Client: The target is an HTH arsR-type domain-containing protein from unclassified Spirochaetota, possibly just one domain of it: MVQNKLAKVEEGAALLKALSHPVRLLILKTLMKEKCNVTNLEKISGLSQSGVSQHLRILRLSGIIEAQRDGKEICYKIINPMSVKVIEVLCSGSN

The starting binder is this nanobody: QVQLQESGGGLVQAGGSLRLSCAVSGSTSNIFAMDWYRQAPGKQRELVASLYSNGGTNYADSVKGRFTITRDNAKNTVYLQMNSLKPEDTAVYYCHAGAFVDDFSFEAYHYWGQGTQVTVSS

Structure prediction before any mutation:
Amino acid sequence: MVQNKLAKVEEGAALLKALSHPVRLLILKTLMKEKCNVTNLEKISGLSQSGVSQHLRILRLSGIIEAQRDGKEICYKIINPMSVKVIEVLCSGSN
Amino acid sequence: QVQLQESGGGLVQAGGSLRLSCAVSGSTSNIFAMDWYRQAPGKQRELVASLYSNGGTNYADSVKGRFTITRDNAKNTVYLQMNSLKPEDTAVYYCHAGAFVDDFSFEAYHYWGQGTQVTVSS
């Protein structure tokens, strides 16, 4: 492979940094089950709308989620498949 | 409790197609993913395809472009359409469901079907 190996490590580090927060992990876990609007994420996270929006911005700017308008509401979906794999790894140790 | 029942396995010639079915019953509300795994003789069980409850999909590199995972919500059934089959696809295929235990942890229930044999002859 002729690609820059350091670039792949940097991408991995940036992904993990974006996921390194309990609320952002909770948001991602929730979005694996369903596309969510901000109100639903507030109920699940226990945060205010502004608190959830700050974390959603971090995930969006990191390329992990994408906002989509669904009628009057804004929904979010996961667009980074490696972030889903991280959640699955966290779930795989259930014993 | 979630119960999974696979069907649709069998013998098929190389280049052929087969569709596996996984009937899902029980308490499905916390399922976050339905997956197909396979295990060839002498090899470890490997993930083939995932269908997340939000609609997203993921595929192993070895099956991309040939296999498609789908769901029929009315029938509560997940399918694996396998096209352009190769002898290397010969394996027991297992349906798997991952379900979150609760909203606030990463604990998960893992449910497995009994498996269905797929044999691809040359």

Where does it sit?

Consultant: On a mostly helical site. The target offers hydrophobic side chains, including L25, M32, I44, V84, I87, L90 and C91, alongside charged K29, K33 and E88. The binder's CDR1 meets target M32 and K33, CDR2 extends toward E88, and CDR3 gathers around K29. All structures and outcomes here come from computation, with no experimental measurement behind them.

Client: The first trial is S53F+D102G. Binder S53 in CDR2 rests against target K33, and the backbone of D102 in CDR3 hydrogen-bonds to target K29. Should this count as a gain of binding?

Consultant: No, it is predicted to lose binding. No reliable pose emerges, so the contacts cannot say whether added bulk at 53 or a looser backbone at 102 is responsible.

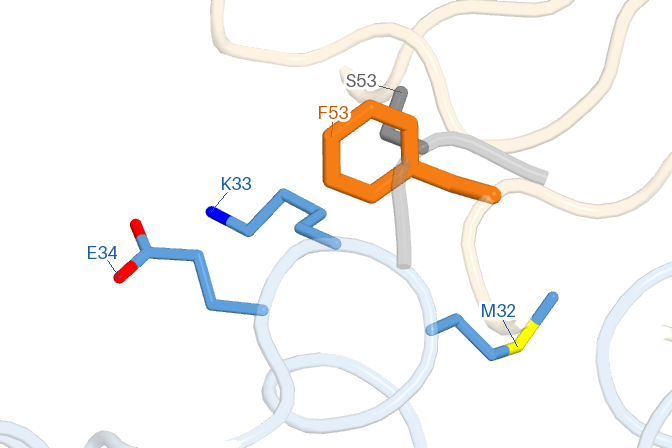
S53F near target M32, K33 and E34, with the old side chain gray, the new one orange and target residues blue. These views use one predicted model apiece and draw its polar contacts as dashes; the description keeps to bonds found in a majority of the models.

Client: Next is Y52F+N58E in CDR2. Y52 touches target M32 and V84 and hydrogen-bonds to E88, while N58 grazes target K85. True or false: binding changes very little.

Consultant: False; predicted binding deteriorates sharply, and the pose becomes uncertain. Phenylalanine lacks the hydroxyl that can bond to target E88, and the new glutamate might repel that residue, but neither effect is isolated.

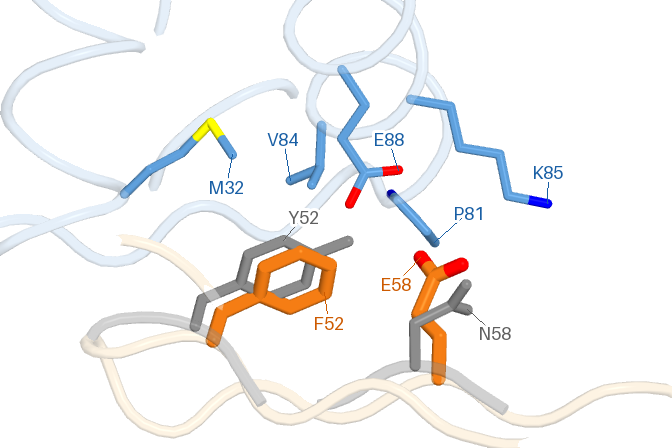
Y52F+N58E near target M32, V84, K85 and E88.

Client: In S53T+G98R, S53 lies against target K33, and G98 in CDR3 has no stable contact. What is the consequence?

Consultant: Improvement, as predicted, making this the baseline. R98 forms a salt bridge with target E88, and T53 stays against target K33. Binder F100 picks up target M32 and F104 picks up target L26, although Y52 leaves target M32 and N54 loses its hydrogen bond to target L31. The charge pair is a plausible cause, but the mutations arrive together.

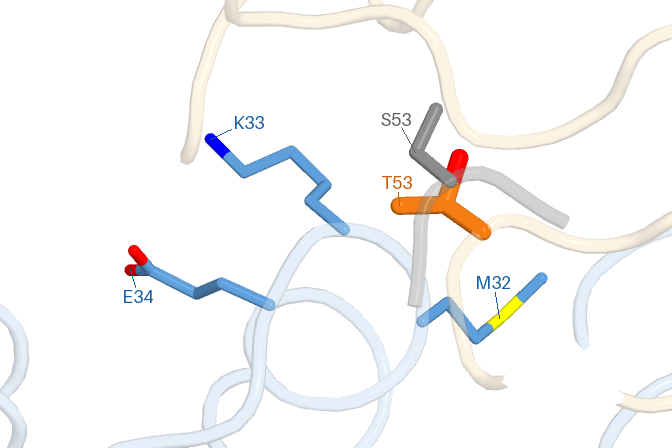
S53T beside target M32, K33 and E34.

Client: Take N30D+Y52F+T53S+N54G. N30 in CDR1 hydrogen-bonds to target K33, Y52 bonds to target E88, T53 touches K33, and N54 makes only glancing contacts. Is this a gain?

Consultant: No, modelled binding falls. D30 makes a salt bridge with target K33, and S53 and G54 bond backbone to backbone with target M32. However, F52 has no bond to target E88, and binder F100 loses target M32, I87 and C91. Those losses may outweigh the new polar contacts.

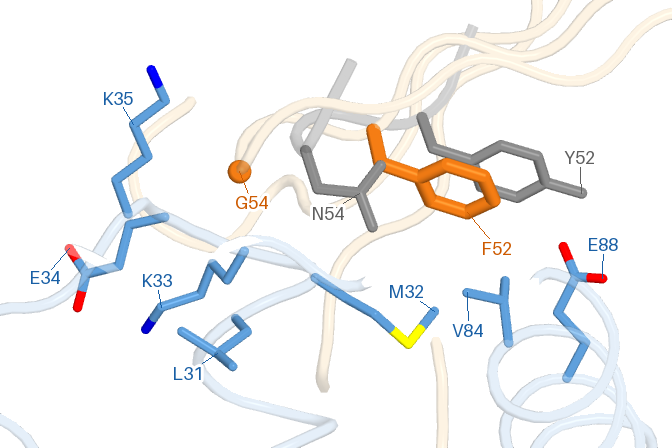
Y52F+N54G near target L31, M32, K33, V84 and E88.

Client: Now F32L+S105D+F106L+A108P. F32 in CDR1 touches target M32 and K33. In CDR3, the S105 backbone bonds to target K29, F106 nestles among target L25, K29, I87, L90 and C91, and A108 has no regular partner. True or false: little changes.

Consultant: False; computed binding deteriorates greatly, with no dependable pose. Shrinking two aromatic residues could leave hydrophobic surface uncovered, though the aspartate or proline could also disturb the loop.

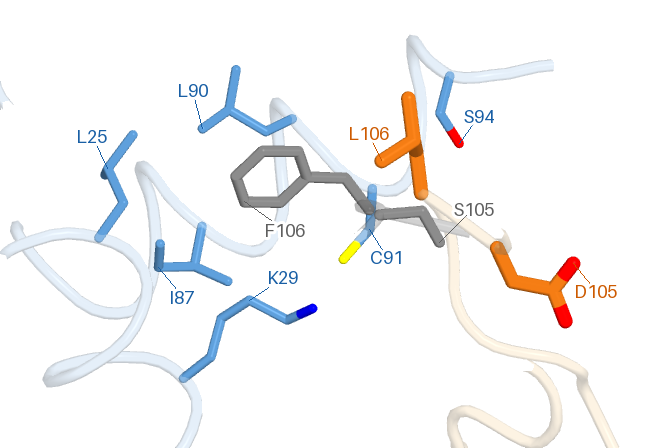
S105D+F106L laid onto the earlier design's pose, near target L25, K29, I87, L90 and C91.

Client: With I31E+E107Y, I31 in CDR1 only brushes target K33, and the backbone of E107 in CDR3 bonds to target S94. One word?

Consultant: Decline, and a large one in the prediction. The binder cannot be placed reliably, and these sparse original contacts do not explain why.

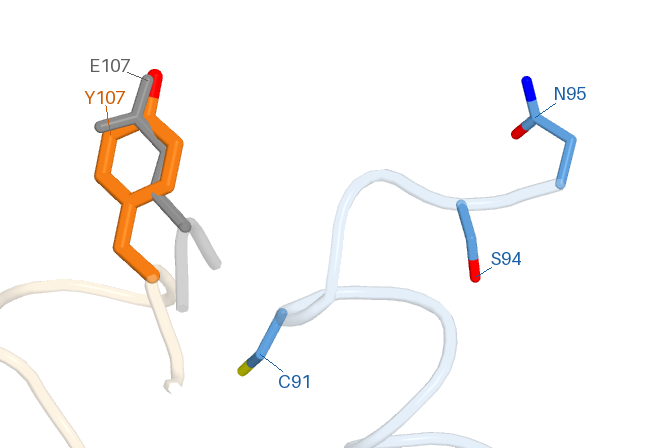
E107Y near target C91, S94 and N95.

Client: What about E107R alone, replacing that same glutamate whose backbone bonds to target S94? Does it gain binding?

Consultant: Yes, it is predicted to gain, and it becomes the baseline. R107 only skims target S94 and N95, and binder F106 loses a backbone bond to S94, so contacts do not explain the gain. Reversing the charge may help through longer-range electrostatics.

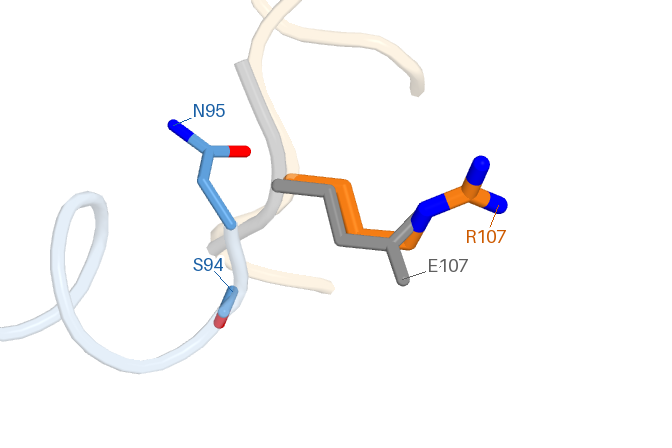
E107R beside target S94 and N95.

Client: Y109D changes a CDR3 residue with no lasting target contact. True or false: binding hardly moves.

Consultant: True, as modelled. D109 also finds no partner, although binder A108 now touches target C91. Position 109 probably lies outside the working interface, and the baseline keeps its tyrosine.

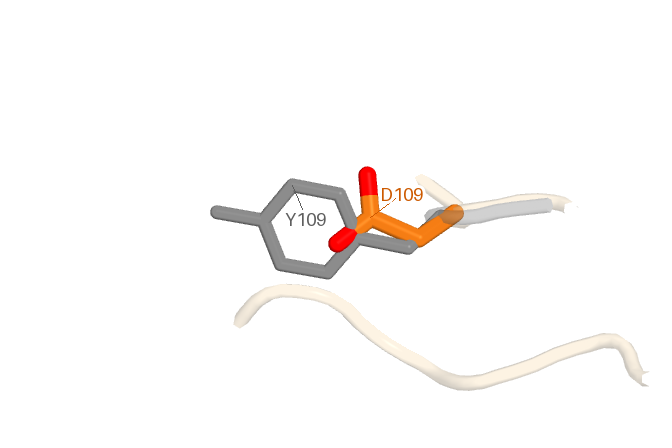
Y109D, with no target residue close enough to be drawn.

Client: N30D now comes alone, where the asparagine hydrogen-bonds to target K33. What is the effect?

Consultant: None, to judge by the prediction, so the baseline stands. D30 lies against target K33 and forms a salt bridge. The cost of pulling water away from the charges may cancel their attraction.

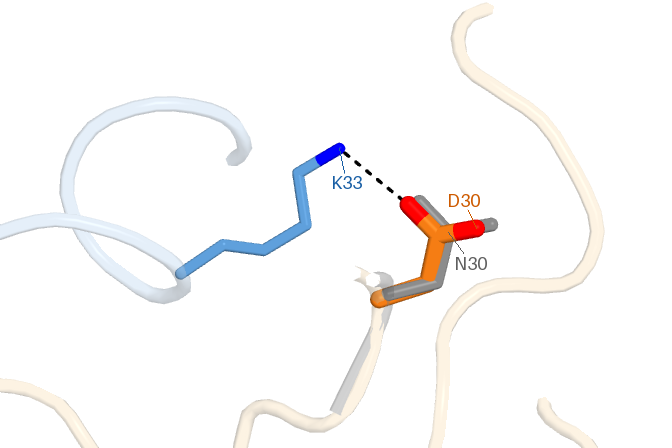
N30D beside target K33.

Client: Consider N30K+F32Q+S105Q+R107H. N30 bonds to target K33, F32 touches target M32, the S105 backbone bonds to target K29, and R107 skims target S94 and N95. Is it a gain-of-binding variant?

Consultant: No, it is expected to lose heavily, and no clear pose remains. K30 could repel target K33, and Q32 puts a polar group where a ring met methionine, but the individual effects are unknown.

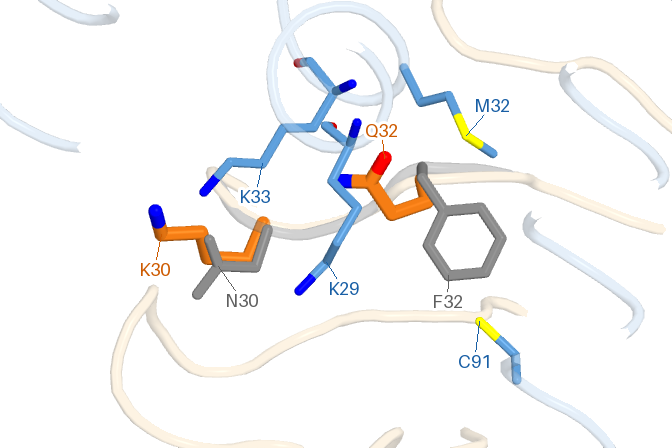
N30K+F32Q laid onto the earlier design's pose, near target K29, M32, K33 and C91.

Client: Then I31W+F32W+Y52N+F100M. I31 grazes target K33, F32 meets target M32, and Y52 meets target V84 and E88. F100 in CDR3 spans target K29, M32, K33, I87 and C91. True or false: binding stays much the same.

Consultant: False; predicted binding drops steeply, leaving the placement unresolved. Both phenylalanines adjoin target M32, so enlarging one and making the other flexible may spoil a shared fit. The other mutations could contribute too.

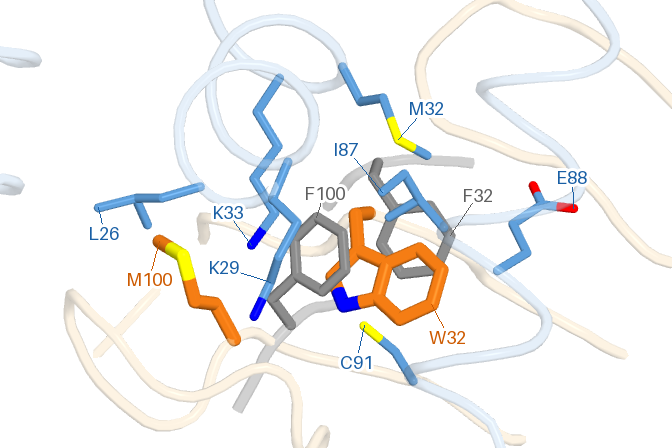
F32W+F100M among target K29, M32, K33, I87 and C91.

Client: In N30D+Y52S+F104W+A108S, N30 bonds to target K33, and Y52 touches target V84 and bonds to E88. F104 in CDR3 lies on target L26 and I44, while A108 has no stable contact. One word?

Consultant: Improvement, by the prediction, and all four enter the baseline. W104 covers target P22, L26 and S45 and hydrogen-bonds to the I44 backbone. D30 pairs with target K33, S52 and S108 make only light contact, and binder T53 gains a bond to the target M32 backbone. Tryptophan's larger ring and NH donor offer an attractive explanation, particularly as N30D alone is neutral, but no trial isolates it. Evidently this design can do without the tyrosine at 52.

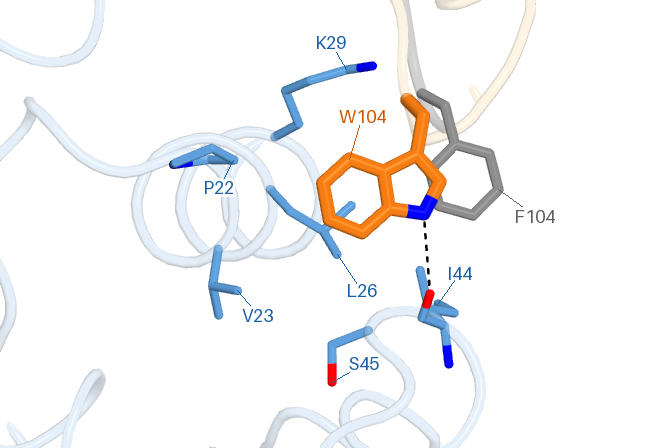
F104W among target P22, L26, I44 and S45.

Client: Next, S52N+R98I+S105T+R107L. S52 and R107 touch the target lightly, R98 pairs with target E88, and the S105 backbone bonds to target K29. Does binding gain?

Consultant: No, the computed loss is large, without a trustworthy pose. Isoleucine cannot keep the salt bridge to target E88, which makes it a reasonable suspect among the four.

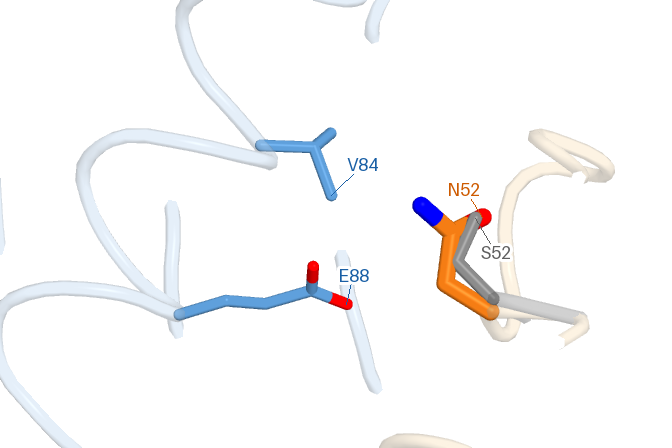
S52N laid onto the earlier design's pose, near target V84 and E88.

Client: R107S shortens a residue that just brushes target S94 and N95. True or false: it makes little difference.

Consultant: False; modelled binding deteriorates. S107 still grazes target S94. Since arginine fares better than both glutamate and serine, its positive charge may matter more than its direct contacts.

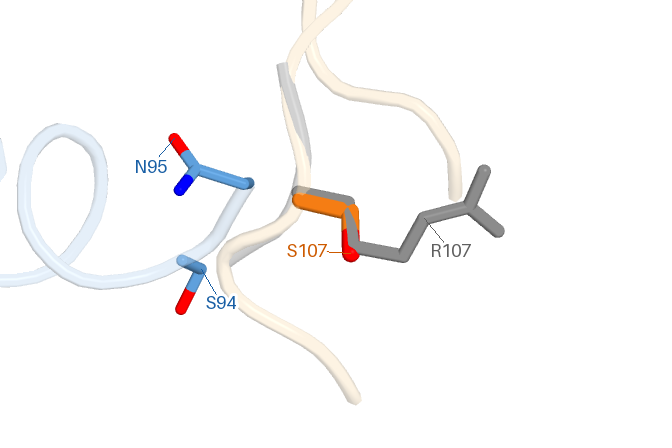
R107S beside target S94 and N95.

Client: D102Y replaces an aspartate that bonds to target K29 through its backbone. Your verdict?

Consultant: Decline, predicted to be severe, with no settled pose. A backbone contact does not make a side chain expendable. Aspartate may shape the loop or complement the nearby target lysines, which would also fit the loss in the trial containing D102G.

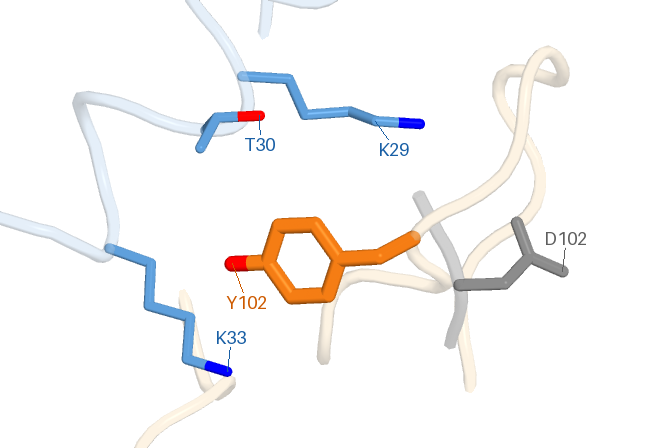
D102Y near target K29, T30 and K33.

Client: R107F puts a ring where arginine skims target S94 and N95. Should it count as a gain?

Consultant: No, it loses predicted binding, even though F107 sits more closely against both residues. These polar loop residues probably offer a hydrophobic ring little reward, and the positive charge is again missing.

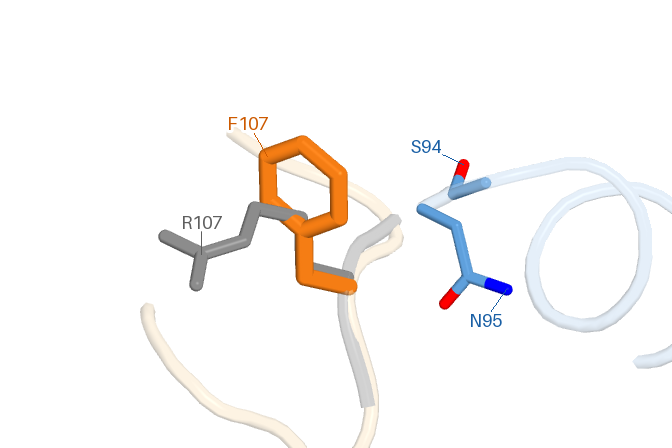
R107F beside target S94 and N95.

Client: F106V changes the residue nestled among target L25, K29, I87, L90 and C91. True or false: binding is largely unaffected.

Consultant: False; expected binding falls drastically, and the binder has no convincing placement. Valine is hydrophobic but probably too short to fill this patch. That also fits the loss in the trial containing F106L.

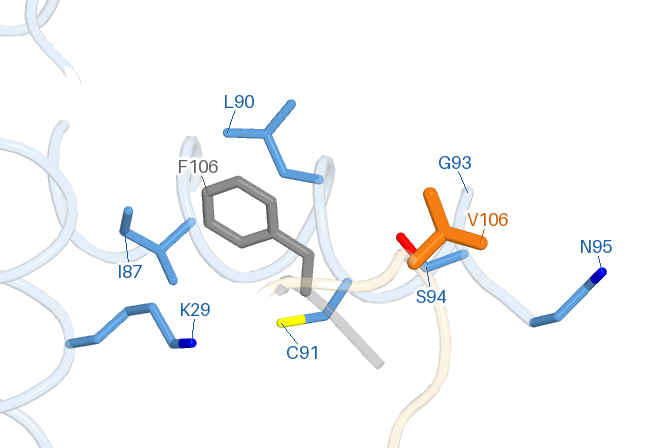
F106V laid onto the earlier design's pose, near target K29, I87, L90 and C91.

Client: In I31F+F32W+F100N+R107H, I31 and R107 make glancing contacts, F32 touches target M32 and C91, and F100 spans target K29, M32, K33, I87 and C91. In a word?

Consultant: Decline, a steep one as computed, with the pose in doubt. Small, polar asparagine seems a poor replacement for a ring on hydrophobic surface. Still, both trials that change F100 also carry F32W, so the blame cannot be separated.

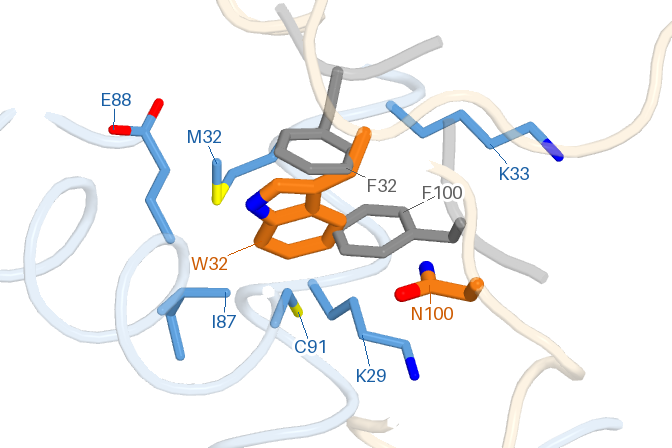
F32W+F100N among target K29, M32, K33, I87 and C91.

Client: T53D replaces the threonine that rests on target M32 and hydrogen-bonds to its backbone. Is that a gain?

Consultant: No, it is predicted to lose a great deal, and no reliable pose results. Aspartate lacks threonine's hydroxyl donor and methyl group, and may force a charge against a backbone carbonyl. Having target K33 nearby apparently does not compensate.

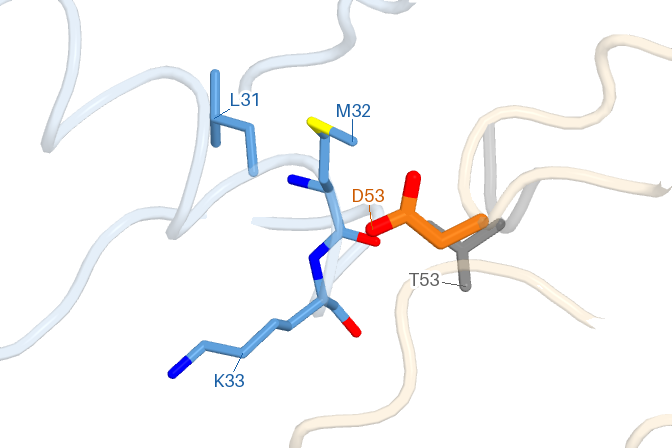
T53D laid onto the earlier design's pose, near target L31, M32 and K33.

Client: Which design comes out best overall?

Consultant: The one carrying N30D+Y52S+S53T+G98R+F104W+E107R+A108S. Its predicted binding is far better than the starting design's, and its interface is modelled with confidence. Its sequence is: QVQLQESGGGLVQAGGSLRLSCAVSGSTSDIFAMDWYRQAPGKQRELVASLSTNGGTNYADSVKGRFTITRDNAKNTVYLQMNSLKPEDTAVYYCHARAFVDDWSFRSYHYWGQGTQVTVSS

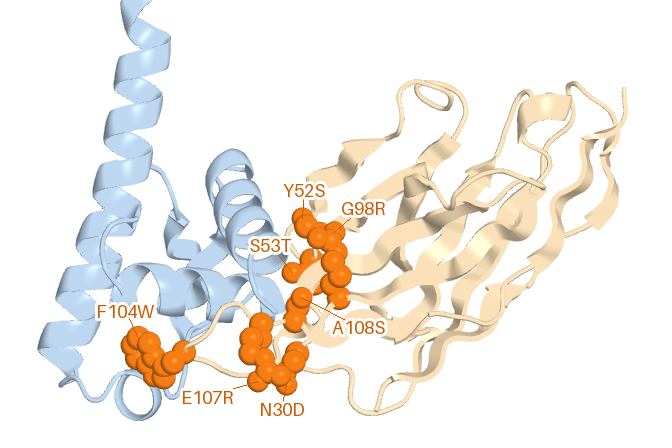
The final complex, with the target pale blue, the binder pale orange and side chains that differ from the start as orange spheres.

Client: So what does this target want from a binder?

Consultant: The predictions favor aromatic rings on its hydrophobic helical surface. Binder F106, against target L25, I87, L90 and C91, has the most direct support. Binder F32 and F100 cover target M32 and C91, and W104 reaches target P22, L26 and the I44 backbone, though the evidence for those three comes from combined mutations.

Around the rings, they favor matched polar groups: R98 opposite target E88, T53 at the target M32 backbone, and a CDR3 loop that presents the backbones of D102, D103 and S105 to target K29. Binder D30 and D103 pair with target K33, although N30D alone brings no gain. Arginine is preferred at binder position 107 despite its slight contact, while 109 tolerates aspartate.

They argue against shrinking F106, replacing D102 with tyrosine, putting aspartate at 53 or removing the positive charge at 107. More tentatively, they also discourage disturbing binder F32, R98 or F100.